The target is a DUF6998 domain-containing protein from Actinomycetes.

Target sequence: MDAVARVAELIRQRNLIDAELAACIGRPALVGHLGEWIASQVFGVELEHHATAKGIDGRFADGRTVNVKWYLEREGLIDLCPVDGPDLYLVMTGPKAPPVSSRGSTRPMTVNAVYLFDGATLVSDLLSRGRKIGVASSVRTALWDEAEIYPCRSNRFVLTSEQLEWLALLGHGA

Starting minibinder: QTREELIMELFAAARDTVEDRLPEDDDLSEDEYIRAVFRRFAKHLGFSSSDYEDLFQEFLEFFYQ

Every structure here is a computed model, and every verdict on binding is a prediction drawn from the modeled interface.

The first mutant carries R21F, F41G and E53M, and its predicted binding is far worse than that of the template, meaning the best design so far. Binder Phe41, in helix 2, normally rests against target Val135, while Arg21 and Glu53 only graze the target. Glycine removes that hydrophobic side chain and tends to loosen helices, making F41G a natural suspect. But the mutant has no reliable bound pose, and the three replacements can't be separated.

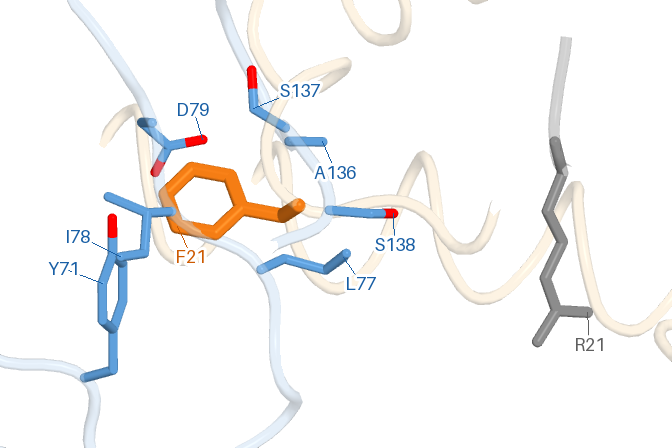
R21F overlaid on the template's pose near target Leu77, Ala136 and Ser138, with the old side chain in gray, the new one in orange and target residues in blue. These views use one predicted model apiece and draw its polar contacts as dashes; the text goes by what most predictions agree on, which may be fewer bonds.

D25A with D54N seems, in the model, to hurt binding badly. Asp25 sits in the binder loop between helices 1 and 2, forming salt bridges with target Arg129 and Arg131 and leaning on Ser138. Binder Asp54, in helix 3, has no lasting contact. No convincing complex emerges, plausibly because alanine offers nothing to this polar, positively charged patch.

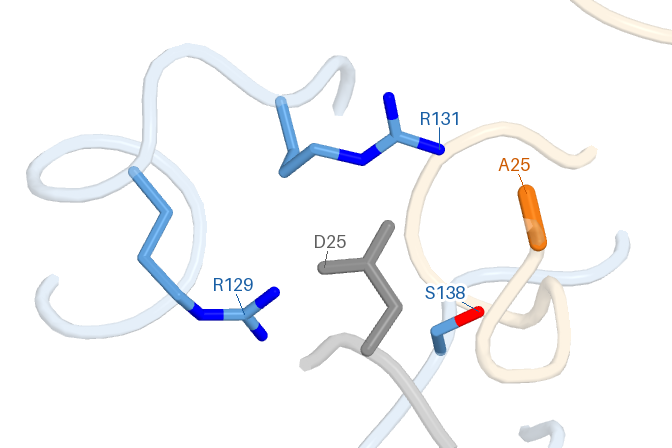
D25A overlaid on the template's pose, with target Arg129, Arg131 and Ser138.

Predicted binding after R40Q, S48D and S49E is much weaker. The binder's serines make no steady contact, but its Arg40 reaches from helix 2 to lie against target Tyr71, Leu77, Asp79 and Ala136. It also forms salt bridges with target Glu75 and Asp79 and a hydrogen bond to the Leu77 backbone. Glutamine is shorter and neutral, which may be why the model can't place this mutant with confidence, though the added acids could contribute.

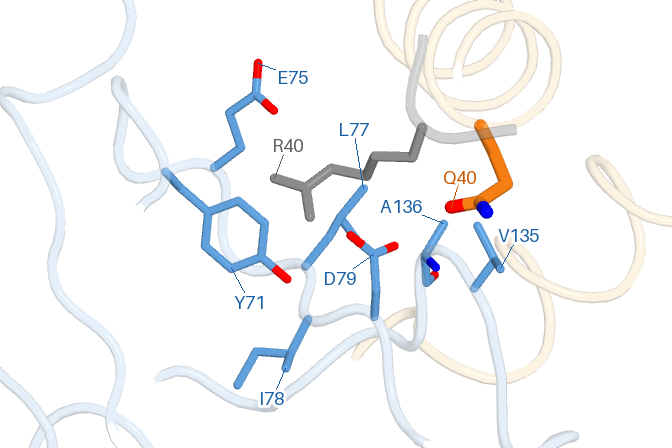
R40Q overlaid on the template's pose, with target Tyr71, Glu75, Leu77 and Asp79.

Together, E24V, D25W and F41W are predicted to weaken binding sharply. Binder Glu24 only brushes target Arg140, but the tryptophans displace the salt-bridging Asp25 and the Phe41 that covers target Val135. Lost charge or added bulk could be responsible; without a trustworthy pose, we can't say which.

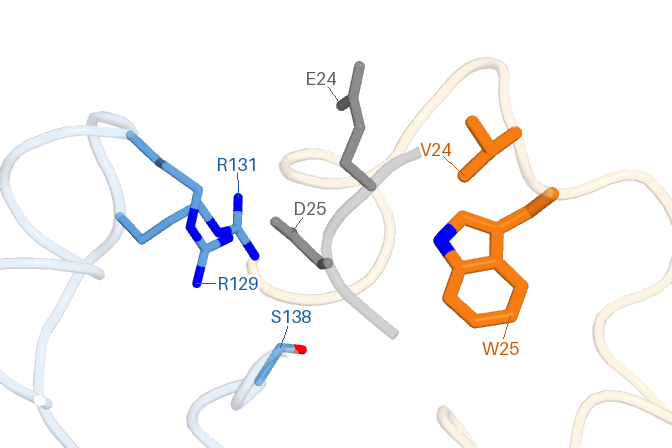
D25W and E24V overlaid on the template's pose, with target Arg129, Arg131 and Ser138.

If R40M is made alone, the binder is expected to bind far worse, and its pose is again uncertain. Methionine keeps a long, flexible chain suited to target Leu77 and Ala136, but it can't pair with Glu75 and Asp79 or donate a side-chain hydrogen bond. Hydrophobic packing alone is apparently not enough here.

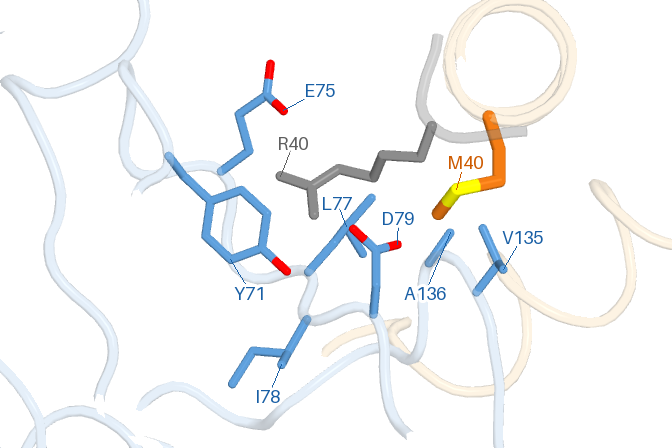
R40M overlaid on the template's pose, with target Glu75, Leu77, Asp79 and Ala136.

With R21D, E24Q and A36P, predicted binding is worse than the template's. The binder's new Asp21 forms a salt bridge with target Arg131, Gln24 skims the same residue, and Pro36 settles against target Glu75. Meanwhile, binder Leu22 loses its contact with Arg131, and Asp25 loses its salt bridges to Arg129 and Arg131. The losses seem to outweigh the gains, and a proline inside helix 2 may add strain.

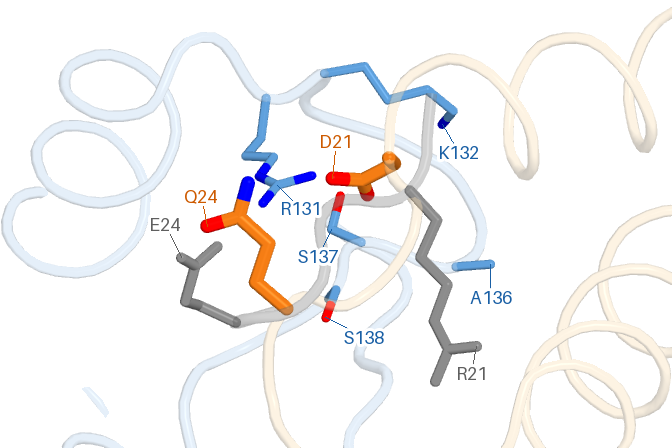
R21D and E24Q, with target Arg131, Lys132 and Ser138.

L22D seems to help binding in the model. Leu22, in the binder loop, simply lay against target Arg131, whereas aspartate forms a salt bridge with it. Matching the arginine's charge appears to be worth more than the leucine's packing, even though the backbone of binder Asp20 gives up a hydrogen bond to Arg131. This mutant becomes the template.

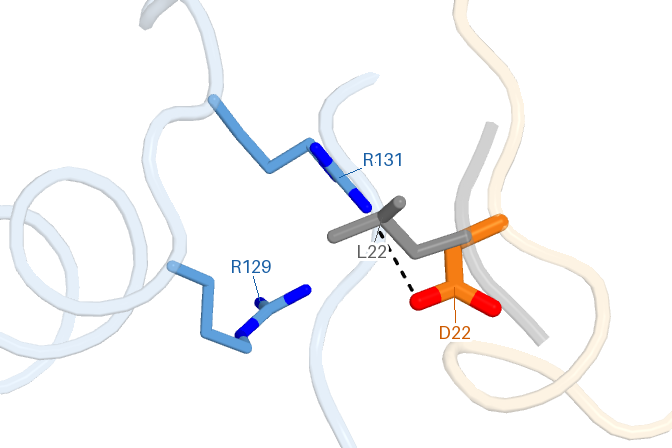
L22D, with target Arg129 and Arg131.

Computed binding after D20E and R40K is weaker. At the end of binder helix 1, Glu20 gains a salt bridge with target Lys132. Binder Lys40 keeps the salt bridge to target Glu75 and the packing on Leu77 and Ala136, but loses Asp79, Tyr71 and the hydrogen bond to the Leu77 backbone. This suggests that a positive charge only partly stands in for arginine's broad guanidinium group, although D20E may share the cost.

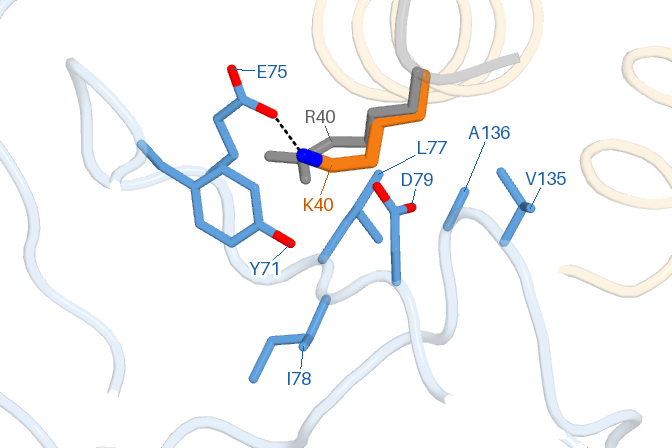
R40K, with target Tyr71, Glu75, Leu77 and Asp79.

E53S has essentially no effect on predicted binding. Glu53, on binder helix 3, only grazes target Ser102, and serine makes no lasting contact, so there is little to lose in this pose. The template keeps Glu53.

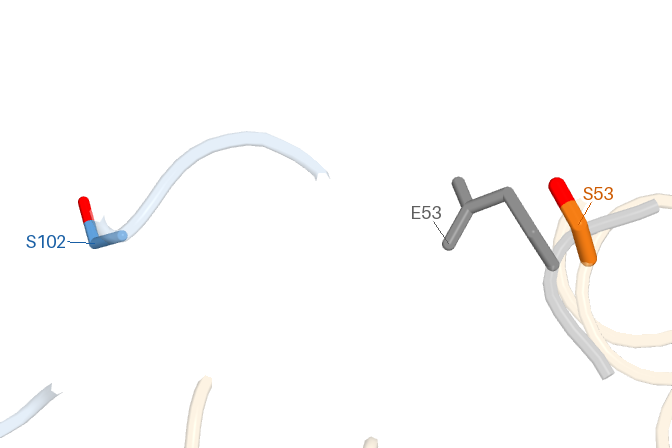
E53S, with target Ser102.

If V37I is made, the binder is predicted to bind worse. Val37, in binder helix 2, fits against target Ala136. Isoleucine is just one carbon larger, yet it makes only glancing contact with Ala136 and Leu77, and binder Arg40 stops packing against target Asp79. The likely reading is a snug spot where extra bulk disturbs the neighbors.

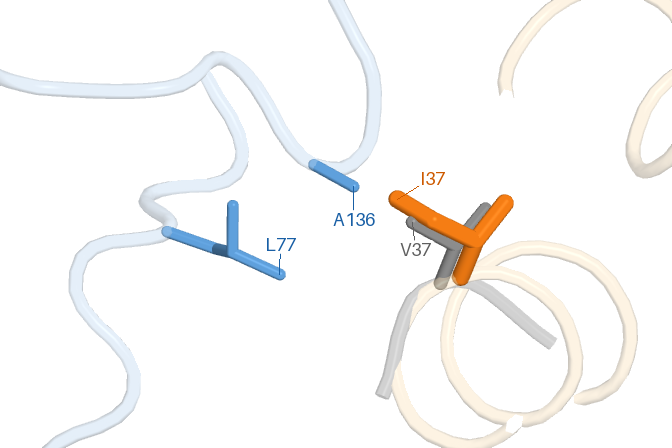
V37I, with target Leu77 and Ala136.

After A36V and R39G, predicted binding is on par with the template's. In binder helix 2, Val36 presses on target Glu75 and Leu77, which alanine hardly reached. Removing binder Arg39 gives up salt bridges to target Glu73 and Glu75, but also takes a positive charge away from target Arg107. These effects may cancel, or each may be small. Neither replacement is kept.

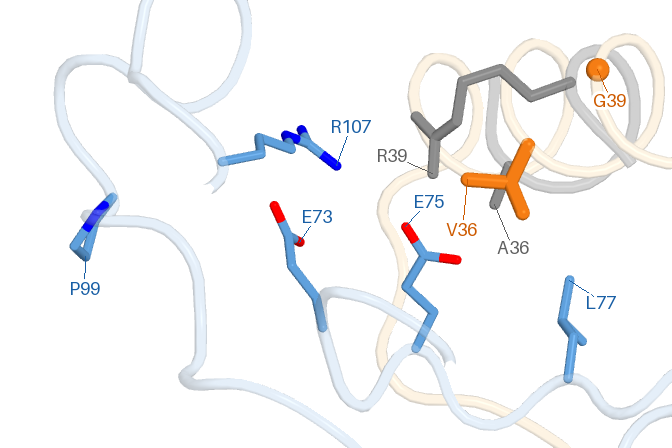
A36V and R39G, with target Glu73, Glu75, Leu77 and Arg107.

E24D with D25N seems to help predicted binding a great deal. Binder Glu24 had no steady partner, but the shorter Asp24 forms a salt bridge with target Arg129, lies against Arg140 and hydrogen-bonds to Thr141 through its backbone. Binder Asn25 trades salt bridges with target Arg129 and Arg131 for hydrogen bonds to Ser138 and to the backbones of Gly76 and Val139. Unlike aspartate, its amide can donate hydrogen bonds as well as accept them.

The change spreads along the binder: Thr17 now meets target Ala136 and Asp20 engages Arg131, while Asp22 loses its salt bridge to Arg131 and Arg39 lets go of Glu73 and Glu75. The loop appears to have found a closer fit. The credit belongs to the pair, and both replacements enter the template.

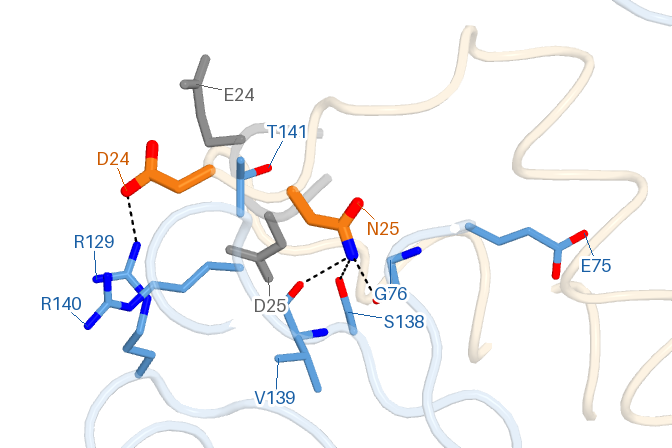
D25N and E24D, with target Gly76, Arg129, Ser138, Val139 and Thr141.

Predicted binding after A12E, D26N and R35E is stronger. Binder position 12 makes no steady contact before or after. Asn26 keeps its backbone hydrogen bond to target Thr141 but drops the side-chain one, and binder Asp27 gains packing on target Arg74. Position 35 goes from skimming target Arg103 to skimming Ser101. Taking a positive charge away from Arg103 may help, but the contacts offer no clear explanation. All three replacements are carried forward.

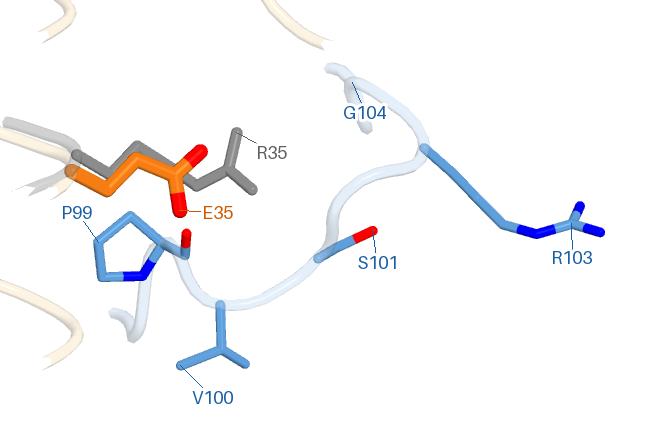
R35E, with target Pro99, Ser101 and Arg103.

E35D weakens modeled binding severely. The charge is unchanged, and this helix 2 residue merely shifts from brushing target Ser101 to brushing Ser102, which hardly explains the drop. Farther off, binder Asp20 and Arg39 gain salt bridges with target Arg131 and Glu75, but Thr17 leaves Ala136 and Asp20 stops packing on Arg131 and Lys132. Aspartate suits helices less well than glutamate, so it may subtly alter how the binder sits.

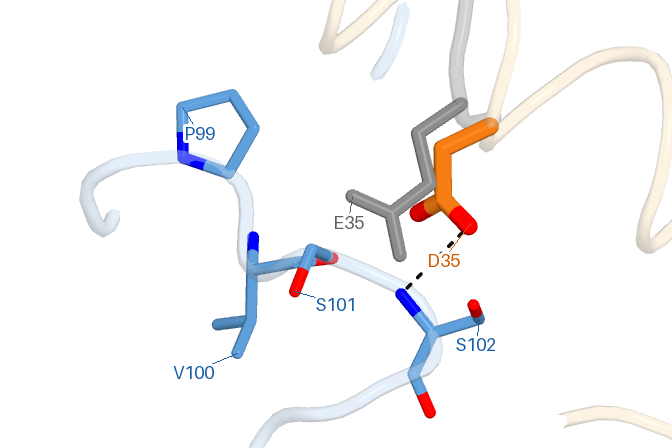
E35D, with target Pro99, Ser101 and Ser102.

If D20N, N26W and R40F are made, the binder is expected to bind far worse. In the template, binder Asp20 packs and hydrogen-bonds against target Arg131 and Lys132, Asn26 holds Thr141 through its backbone, and Arg40 pairs with Glu75 and Asp79. The mutant yields no dependable pose. An uncharged ring at position 40 could account for that, given the methionine result, but the other replacements may also matter.

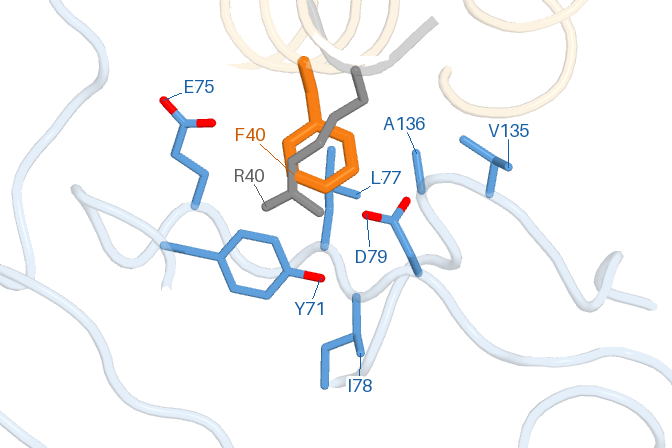
R40F overlaid on the template's pose, with target Tyr71, Glu75, Leu77 and Asp79.

With N25D and R40Q, predicted binding falls far below the template's. Binder Asp25 regains a salt bridge with target Arg129 and hydrogen-bonds to Ser138 and Thr141, but loses the backbones of Gly76 and Val139. Binder Gln40 still lies on target Leu77 and Ala136 and hydrogen-bonds to Asp79, yet arginine's salt bridges are gone, and Thr17 slips off Ala136. New salt bridges from binder Asp20 and Arg39 apparently can't compensate.

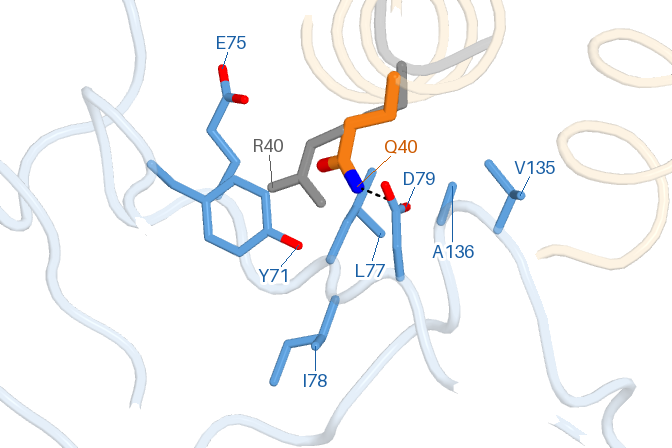
R40Q, with target Glu75, Leu77, Asp79 and Ala136.

D22Q, E35I and E53Q together seem to hurt predicted binding badly. In this template, binder Asp22 forms a salt bridge with target Arg129, hydrogen-bonds to Ser138 through its backbone and packs on Arg131; glutamine keeps only the packing. Binder Ile35 has no steady contact, Gln53 loosens from target Arg103, Thr17 leaves Ala136 and Asp20 leaves Lys132. Each replacement removes a negative charge, probably a poor trade against so many target arginines.

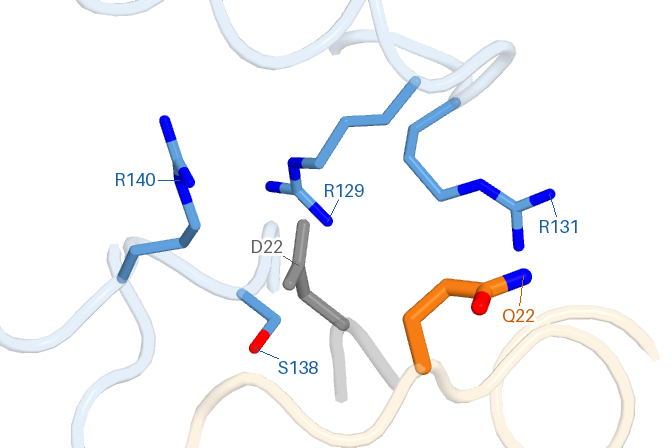
D22Q, with target Arg129, Arg131 and Ser138.

The best design overall carries A12E, L22D, E24D, D25N, D26N and R35E. It has a confidently modeled interface and is predicted to bind far better than the starting design.

Final sequence: QTREELIMELFEAARDTVEDRDPDNNDLSEDEYIEAVFRRFAKHLGFSSSDYEDLFQEFLEFFYQ

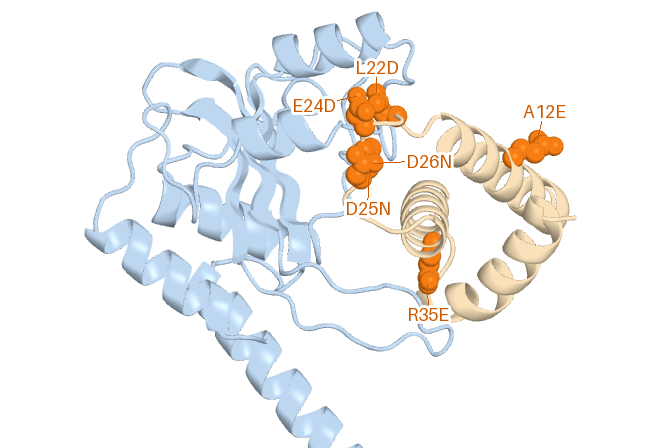
The whole final complex, with the target in pale blue, the binder in pale orange and side chains that differ from the start as orange spheres.

So what does this target want? The predictions favor arginine at binder position 40, where it can pair with target Glu75 and Asp79 while lying across Tyr71, Leu77 and Ala136. Every mutant that gave it up fared worse. Around it, the best model has a hydrophobic face on helix 2: Tyr33 on target Leu77, a compact Val37 on Leu77 and Ala136, and Phe41 and His44 on Val135.

In the binder loop, the predictions favor short, polar side chains. Aspartates at 22 and 24 meet target Arg129, Asp20 lies along Arg131 and Lys132, and Asp27 pairs with Arg74. Asparagine at 25, alongside Asp24, supplies hydrogen bonds to target Ser138 and the backbones of Gly76 and Val139, while the loop's own backbone holds Thr141.

The predictions argue against neutral side chains at binder position 40, extra bulk at 37, aspartate in place of Glu35 and, less directly, nonpolar residues at 25 or stripping several acids at once. Position 53, and 36 and 39 as a pair, looked tolerant in an earlier template. A new salt bridge is no guarantee of better predicted binding: the favored designs combine matching charges with close packing and backbone hydrogen bonds.